Client: What makes this site hard to bind?

Consultant: It mixes greasy and charged patches at close quarters. Aromatic and aliphatic side chains call for burial, yet aspartates, a lysine and exposed backbone groups sit right beside them. A binder has to fill the greasy parts without leaving charges unpaired or facing their own kind. The target is a putative restriction endonuclease domain-containing protein from Gammaproteobacteria, and the binder is a 63-residue miniprotein.

Client: Here are the starting sequences.
Target: MNTESIPNPHIRFSYEDYRSLVATSDKRYELFDGDIVMVPSPTTVHQQISRNLEFLLLAHVRAGKLGTVLDAPMDVVFGAGADREVAQPDLLFVRAERRGIIGHDAIGGPPDLVVEILSPGTEARDCGYKKSLYARFGVAEYWIVDPKAQAIEVHALGTDGYEMKGRYRKGDRFASPLFPGLTLPLDEVFEAE
Starting binder: MKEPTFTDLNELKAYAEENGLDISKAEIIKLFNLKEGESASVIVKDKDGKPVKITAIDPKEEQ

In silico complex, binder last:
Amino acid sequence: MNTESIPNPHIRFSYEDYRSLVATSDKRYELFDGDIVMVPSPTTVHQQISRNLEFLLLAHVRAGKLGTVLDAPMDVVFGAGADREVAQPDLLFVRAERRGIIGHDAIGGPPDLVVEILSPGTEARDCGYKKSLYARFGVAEYWIVDPKAQAIEVHALGTDGYEMKGRYRKGDRFASPLFPGLTLPLDEVFEAE
Amino acid sequence: MKEPTFTDLNELKAYAEENGLDISKAEIIKLFNLKEGESASVIVKDKDGKPVKITAIDPKEEQ
């Protein structure tokens, strides 16, 4: 952003500022590199996909006692001090051995999986800044679900950021090492009711 | 005096940058630390020193 010609410089919000805002507000917010952003309400299609995917993951995770699946709203806090950043992923997974990051009011570190389901108000951030944020803090896998394309991009953390492991569409199936024994059927993820 | 109204923090931030508003982060938080049906206002100055009344509204949530 270029603010050098503007009399009022760019305003930067701390984690404490974020907490103050959300204390009494009935809106949901995220905090990225000092920028507080409002989270738009999800569409019905977004909610259908989220529920379908969560059901498939949760059934497998519980059967194998692999960890914890949670959905939005839920703060995931990255970093320390006043410069902490906060995301509210649509879905997240934390392996059983990492349950210590699950706090009473927030997830206090990077989940093993984050899933974001694209919507018109969030797409640029989900594909850009949030992807880089999750890589920087060590989120092992990042899945970007595109309702319009009925597709999932699966990214896994490598040496130099995310590497795309695949792009799968309705009709495909895929597997992740996070969920041993699960082959995820995208027909069921994108099934309309 | 200009009296813009906002329900979206992102839109206020863009307006403030475009108009050079002398608005603090404390004032922004006050404007958006609202419950359903509430509103708040502050008077600030633009880049030309002219007063602007900023109003934020938290409209009733839909089911």
How far can your answers be trusted?

Consultant: Structures and outcomes alike come from a computer model, not from measurement, and real binding may differ. Every change is to the binder, and each round is compared with the reference, the best design so far.

Client: Round one is L9E, N10D and D22A. What do the old residues do?

Consultant: Leu9, on the first helix, packs against target Tyr29 and Ile36. Its neighbour Asn10 hydrogen-bonds to the backbone of target Met38, and Asp22, in a loop, lightly touches target Asn8. With all three changed, the design ranks worse, and the model finds no dependable placement for the binder. A likely factor is the charge that Glu9 brings to a greasy contact, though the three changes can't be separated. The reference stays.

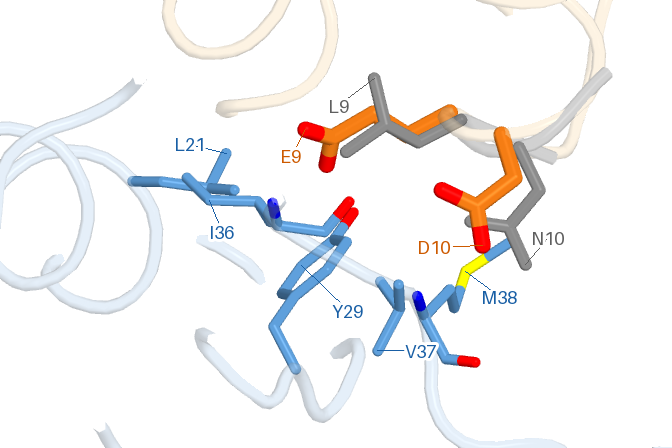
L9E and N10D laid onto the earlier design's pose, near target Tyr29, Ile36 and Met38; old side chains gray, new ones orange, target residues blue. Dashes in these pictures mark polar contacts in a single prediction; the text goes by what most predictions agree on, which may be fewer bonds.

Client: Next, N10V, I29T and F32V, again on the starting design?

Consultant: Yes. Asn10 has the Met38 backbone bond. On the second helix, Ile29 packs against target Phe13 and Asp17, while Phe32 lies loosely near target Leu21, Ser25 and Tyr29. The modelled interface deteriorates, with no trustworthy pose to read contacts from. Valine can't make Asn10's side-chain hydrogen bond, and the other two changes trim greasy bulk; any of these may contribute. The reference is unchanged.

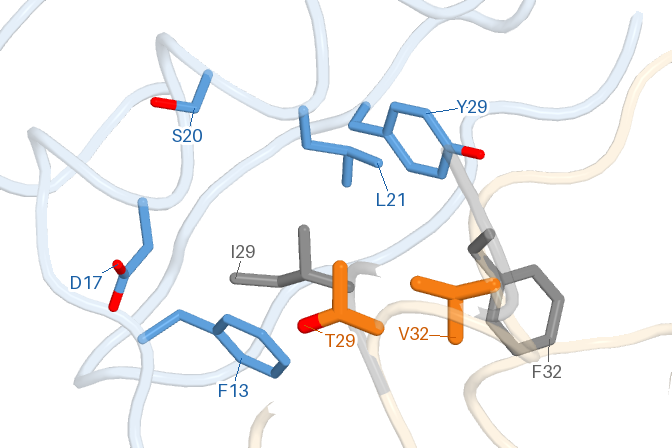
I29T and F32V, near target Phe13, Asp17, Leu21 and Tyr29.

Client: Then K13Y, I28F, L34H and K35L?

Consultant: Lys13, on the first helix, forms a salt bridge with target Asp35 and a hydrogen bond to the backbone of Ile36. Ile28 packs against target Phe13, Leu34 shares a backbone-to-backbone hydrogen bond with target Asp26, and Lys35 leans on target Thr24. The combination is predicted to be harmful, and the binder's position becomes uncertain. Tyrosine lacks the positive charge that pairs with Asp35, which is a plausible part of the loss. We keep the reference.

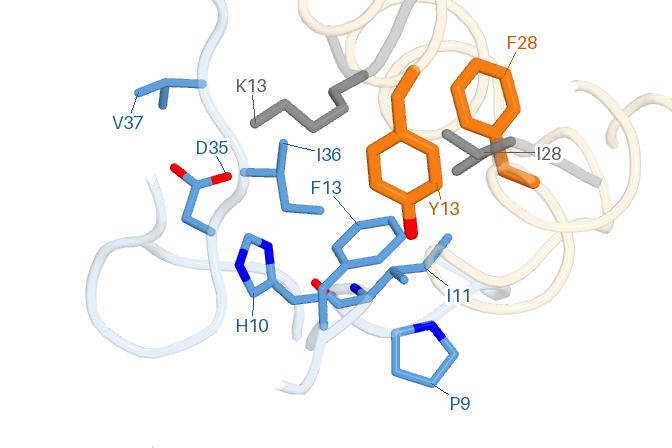
K13Y and I28F laid onto the earlier design's pose, near target Phe13, Asp35 and Ile36.

Client: What if position 13 keeps its charge: L9Q, K13R, I23V and N33S?

Consultant: Leu9 and Lys13 have the contacts already described. Ile23, in a loop, grazes target Ile11, and Asn33, in the loop after the second helix, hydrogen-bonds to target Thr24. Predicted affinity falls, and once more no clear pose emerges. Arginine keeps the positive charge, so charge at 13 can't be the whole story here. Polar Gln9 in a greasy spot is one suspect among four. The reference stands.

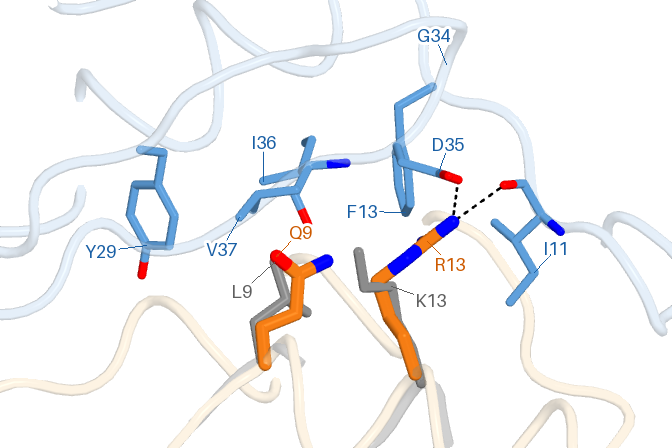
L9Q and K13R, near target Phe13, Tyr29, Asp35 and Ile36.

Client: Now D8N, N10D, N33L and K47D.

Consultant: Asp8 packs against target Met38 just before the first helix, Asn10 bonds to that residue's backbone, and Asn33 bonds to Thr24. Lys47 has no steady contact with the target. This set ranks worse, without a reliable pose. Leu33 can't replace the side-chain hydrogen bond to Thr24, which may matter, but the blame can't be assigned. Nothing is carried forward.

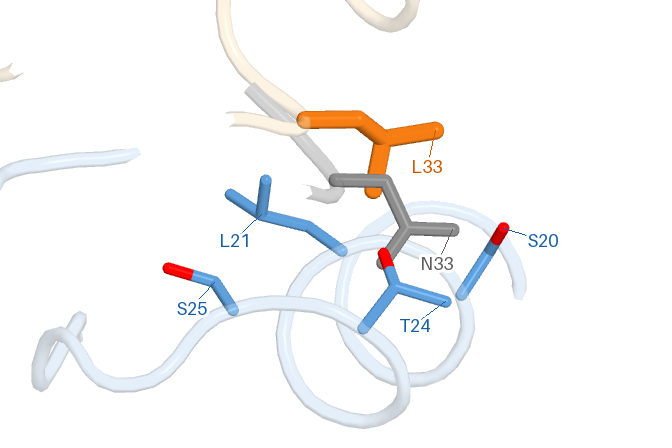
N33L, near target Ser20, Leu21, Thr24 and Ser25.

Client: Can we see position 33 alone, with N33Q?

Consultant: That is a cleaner test. Asn33 starts with its bond to Thr24, and the outcome is a draw: the change is predicted to be harmless. Gln33 hydrogen-bonds to both the side chain and the backbone of target Ser20 and packs against Leu21. Meanwhile Asn10 loses its bond to Met38, and Lys13 its bond to the Ile36 backbone. The gains and losses may roughly cancel. The reference doesn't change.

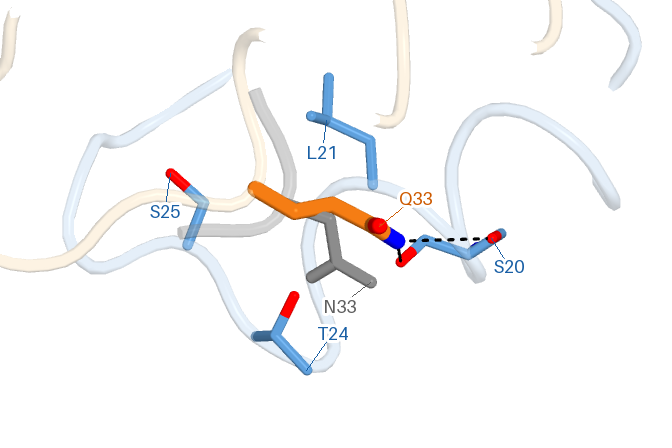
N33Q, near target Ser20, Leu21 and Thr24.

Client: Next come E17R, L21I, I23L and K47I.

Consultant: Glu17, on the first helix, packs against target Ile6. Leu21 uses its own backbone to hydrogen-bond to target Asn8, Ile23 grazes Ile11, and Lys47 touches nothing steadily. The modelled interaction holds level. Arg17 and Ile21 lose their contacts, Leu23 still only grazes Ile11, and Ile47 remains uninvolved. Those lost contacts probably contribute little in this pose. The reference remains in place.

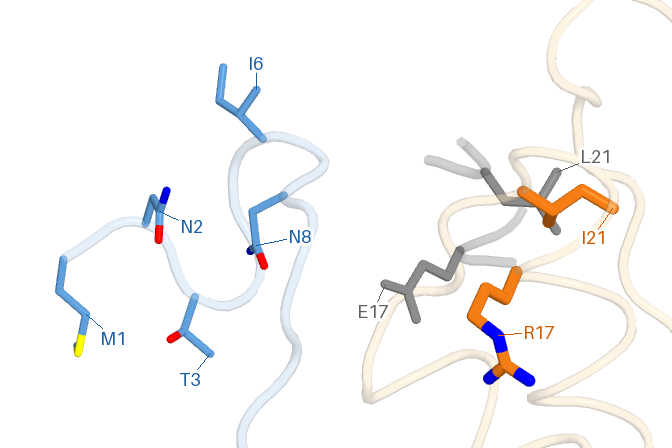
E17R and L21I, near target Ile6 and Asn8.

Client: Would a large aromatic suit position 9? The round is L9W with L21Q.

Consultant: Leu9 sits against Tyr29 and Ile36, and Leu21 has its backbone bond to Asn8. The pair makes the modelled interaction weaker, and the pose is lost. Tryptophan is greasy but much bulkier than leucine, so it may not fit; L21Q could also be responsible. We stay with the reference.

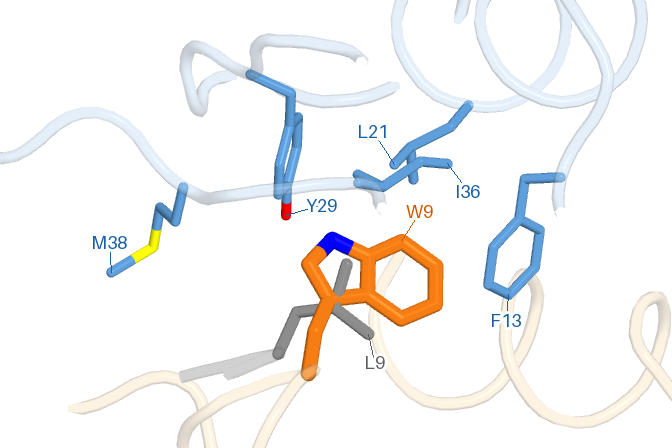
L9W, near target Phe13, Tyr29, Ile36 and Met38.

Client: And D22T with F32L?

Consultant: Both old residues have only light contacts: Asp22 with Asn8, and Phe32 with Leu21, Ser25 and Tyr29. Even so, the design ranks worse, and its placement can't be trusted. Such slight contacts don't explain the result. The reference is kept.

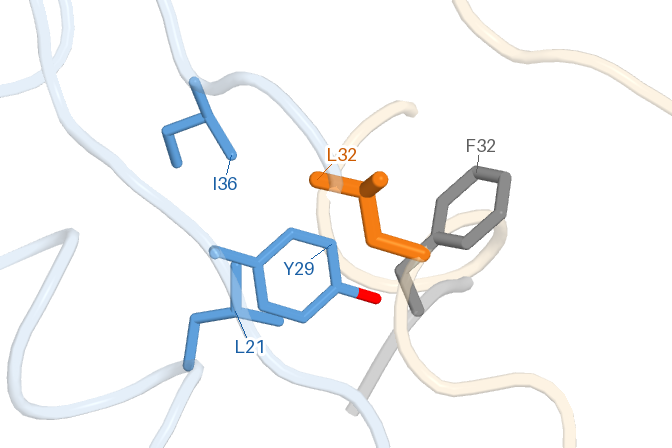
F32L, near target Leu21, Tyr29 and Ile36.

Client: D58N is a single change. What is at stake?

Consultant: Asp58, on the second strand, forms a salt bridge with target Lys27 but also sits close to target Asp26, which carries the same negative charge. The modelled interface improves, and D58N joins the reference. Asn58 hydrogen-bonds to Asp26 and packs against Lys27. Removing the repulsion between like charges probably outweighs losing the salt bridge. The whole pose also shifts: Leu9 now packs against Phe13 rather than Tyr29, and Lys13 packs against Ile11 and bonds to its backbone instead of that of Ile36. Asn10 loses its bond to Met38.

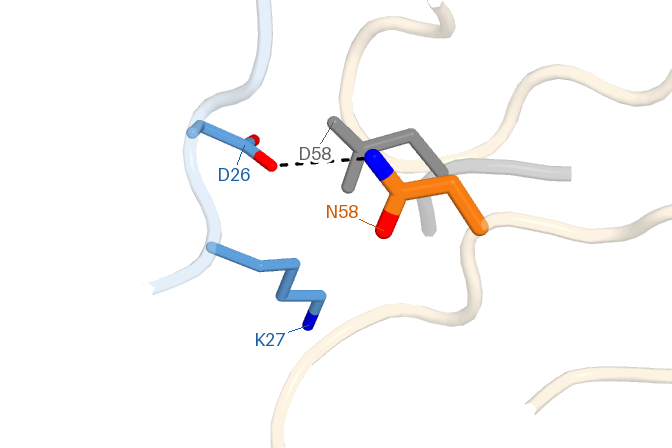
D58N, near target Asp26 and Lys27.

Client: On that new reference, what about I29V and L34I?

Consultant: Ile29 now packs against Phe13, Asp17 and Leu21, while Leu34 lightly touches Thr24, Ser25 and Asp26. The pair is predicted to be very harmful: it ranks far worse, with no settled pose. Valine is smaller than isoleucine and may fill the greasy contact less well, but so large a drop isn't explained by the contacts. The D58N design remains the reference.

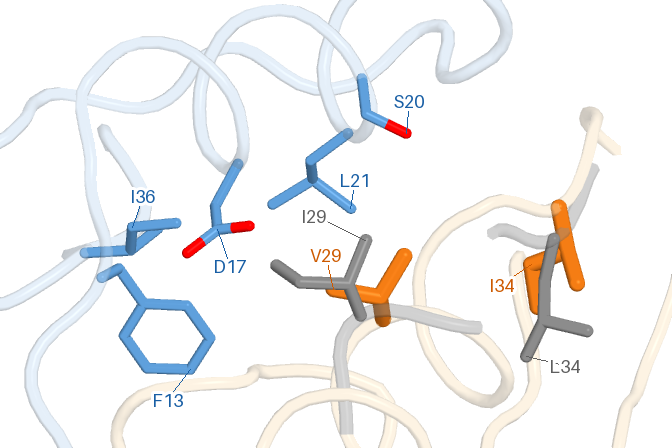
I29V and L34I, near target Phe13, Asp17 and Leu21.

Client: Now L9I together with N33Q.

Consultant: Leu9 packs against Phe13, and Asn33 both bonds to and packs against Thr24. Predicted affinity rises, and both changes are carried forward. Ile9 keeps Phe13 and adds Ile36; Gln33 bonds to the side chain and backbone of Ser20 while packing against Leu21 and Thr24. Gln33's longer side chain may help it reach these partners. N33Q alone was neutral on the starting design, but the pose has since moved, so the credit can't be divided.

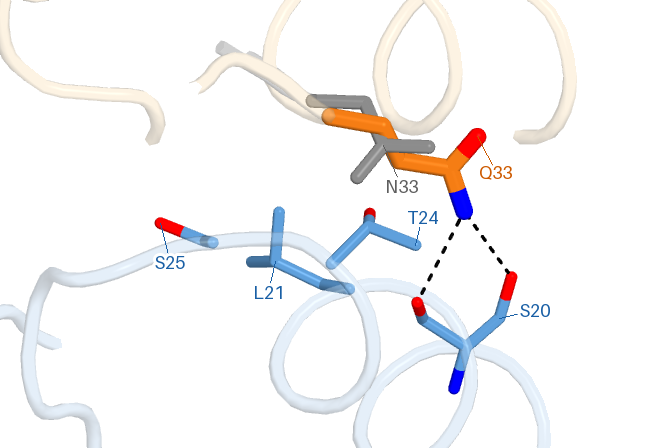
N33Q, near target Ser20, Leu21 and Thr24.

Client: Next, N10S, E11D and A40S.

Consultant: Asn10 now only brushes Ile36. Glu11, beside it on the helix, and Ala40, on the first strand, have no steady target contact. The design ranks better, and the trio enters the reference. The new residues' own contacts are no different, though Asp8 regains its packing against Met38. The contacts at the changed positions don't explain the gain.

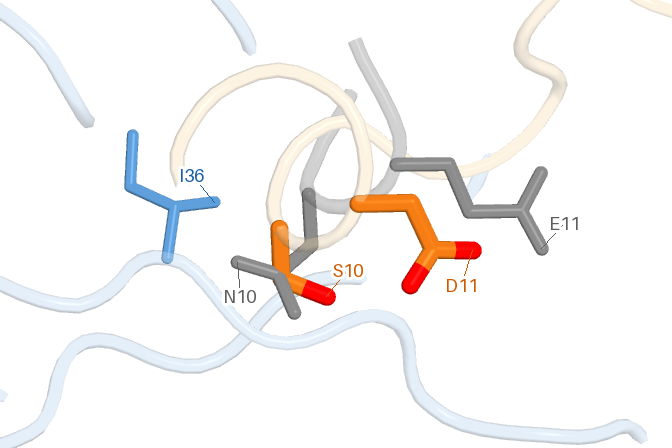
N10S and E11D, near target Ile36.

Client: Then T7A, S24T, A26E and P51E?

Consultant: Thr7, before the first helix, brushes Met38. Ser24, Ala26 and Pro51 make no steady contact with the target. Together the changes are predicted to be helpful, and all four are adopted. The contacts don't say why: Glu26 ends up near target Asp17, a like charge, and Lys25 loses a hydrogen bond to the backbone of Arg12.

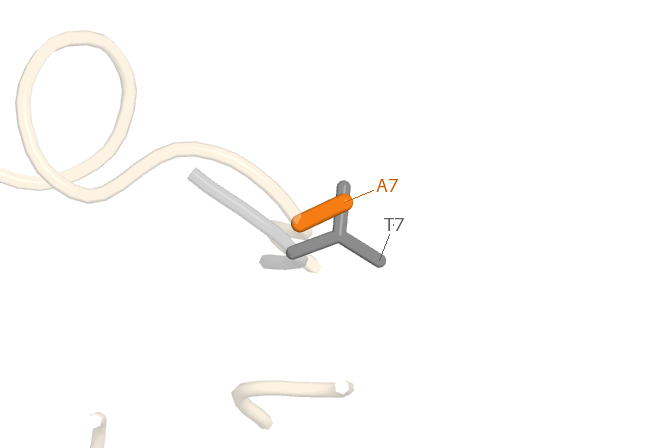
T7A, with no target residue close enough to be drawn.

Client: And S10M, A16T and E17Q?

Consultant: Ser10 brushes Ile36 and Ala16 brushes Ile11. Glu17 now packs against Pro9, His10 and Ile11 and bonds to the Ile11 backbone. The result is about even, so the reference stays as it is. Met10 packs against Asp35 and Ile36, Thr16 packs against Ile11, and Lys25 regains its Arg12 bond. Against that, Gln17 keeps only Pro9, and Glu61 loses its salt bridge with Lys27. New packing may be offset by lost polar contacts.

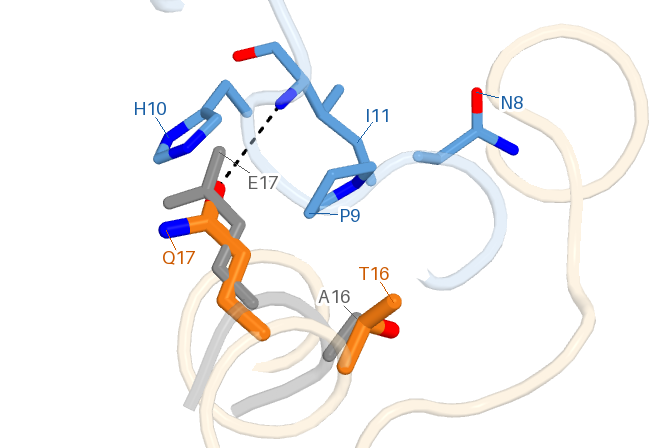
A16T and E17Q, near target Pro9, His10 and Ile11.

Client: Which design is best overall?

Consultant: The reference carrying D58N, L9I, N33Q, N10S, E11D, A40S, T7A, S24T, A26E and P51E. It ranks far better than the start, with a confidently modelled interface.
Best design: MKEPTFADISDLKAYAEENGLDITKEEIIKLFQLKEGESSSVIVKDKDGKEVKITAINPKEEQ

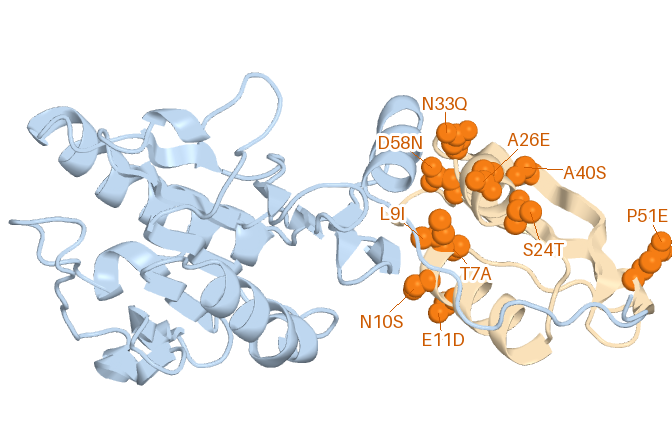
The whole final complex, with the target pale blue, the binder pale orange and the side chains that differ from the start as orange spheres.

Client: So what does this target want from a binder?

Consultant: The predictions favor a medium-sized greasy side chain at position 9, against Phe13, Tyr29 and Ile36. Isoleucine is in the best design, while the sets with Glu, Gln or Trp there all rank worse. Positions 28 and 29 also look best left as isoleucine, packed on Phe13, though their replacements were never tested alone. Lys13 pairs with Asp35 and Lys25 with Asp17; both sets that replace Lys13 do worse, even the one with arginine.

At 33, a polar side chain that reaches Ser20 seems to suit, and glutamine does so. At 58, the clearest lesson is to prefer neutral asparagine to aspartate beside Asp26. Position 17 is more forgiving, since the sets with Arg or Gln there come out level. Avoid putting charge into the greasy patch or negative charge close to Asp26. Glu26 near Asp17 is tolerated within a helpful set, so treat like charges as a risk, not a ban.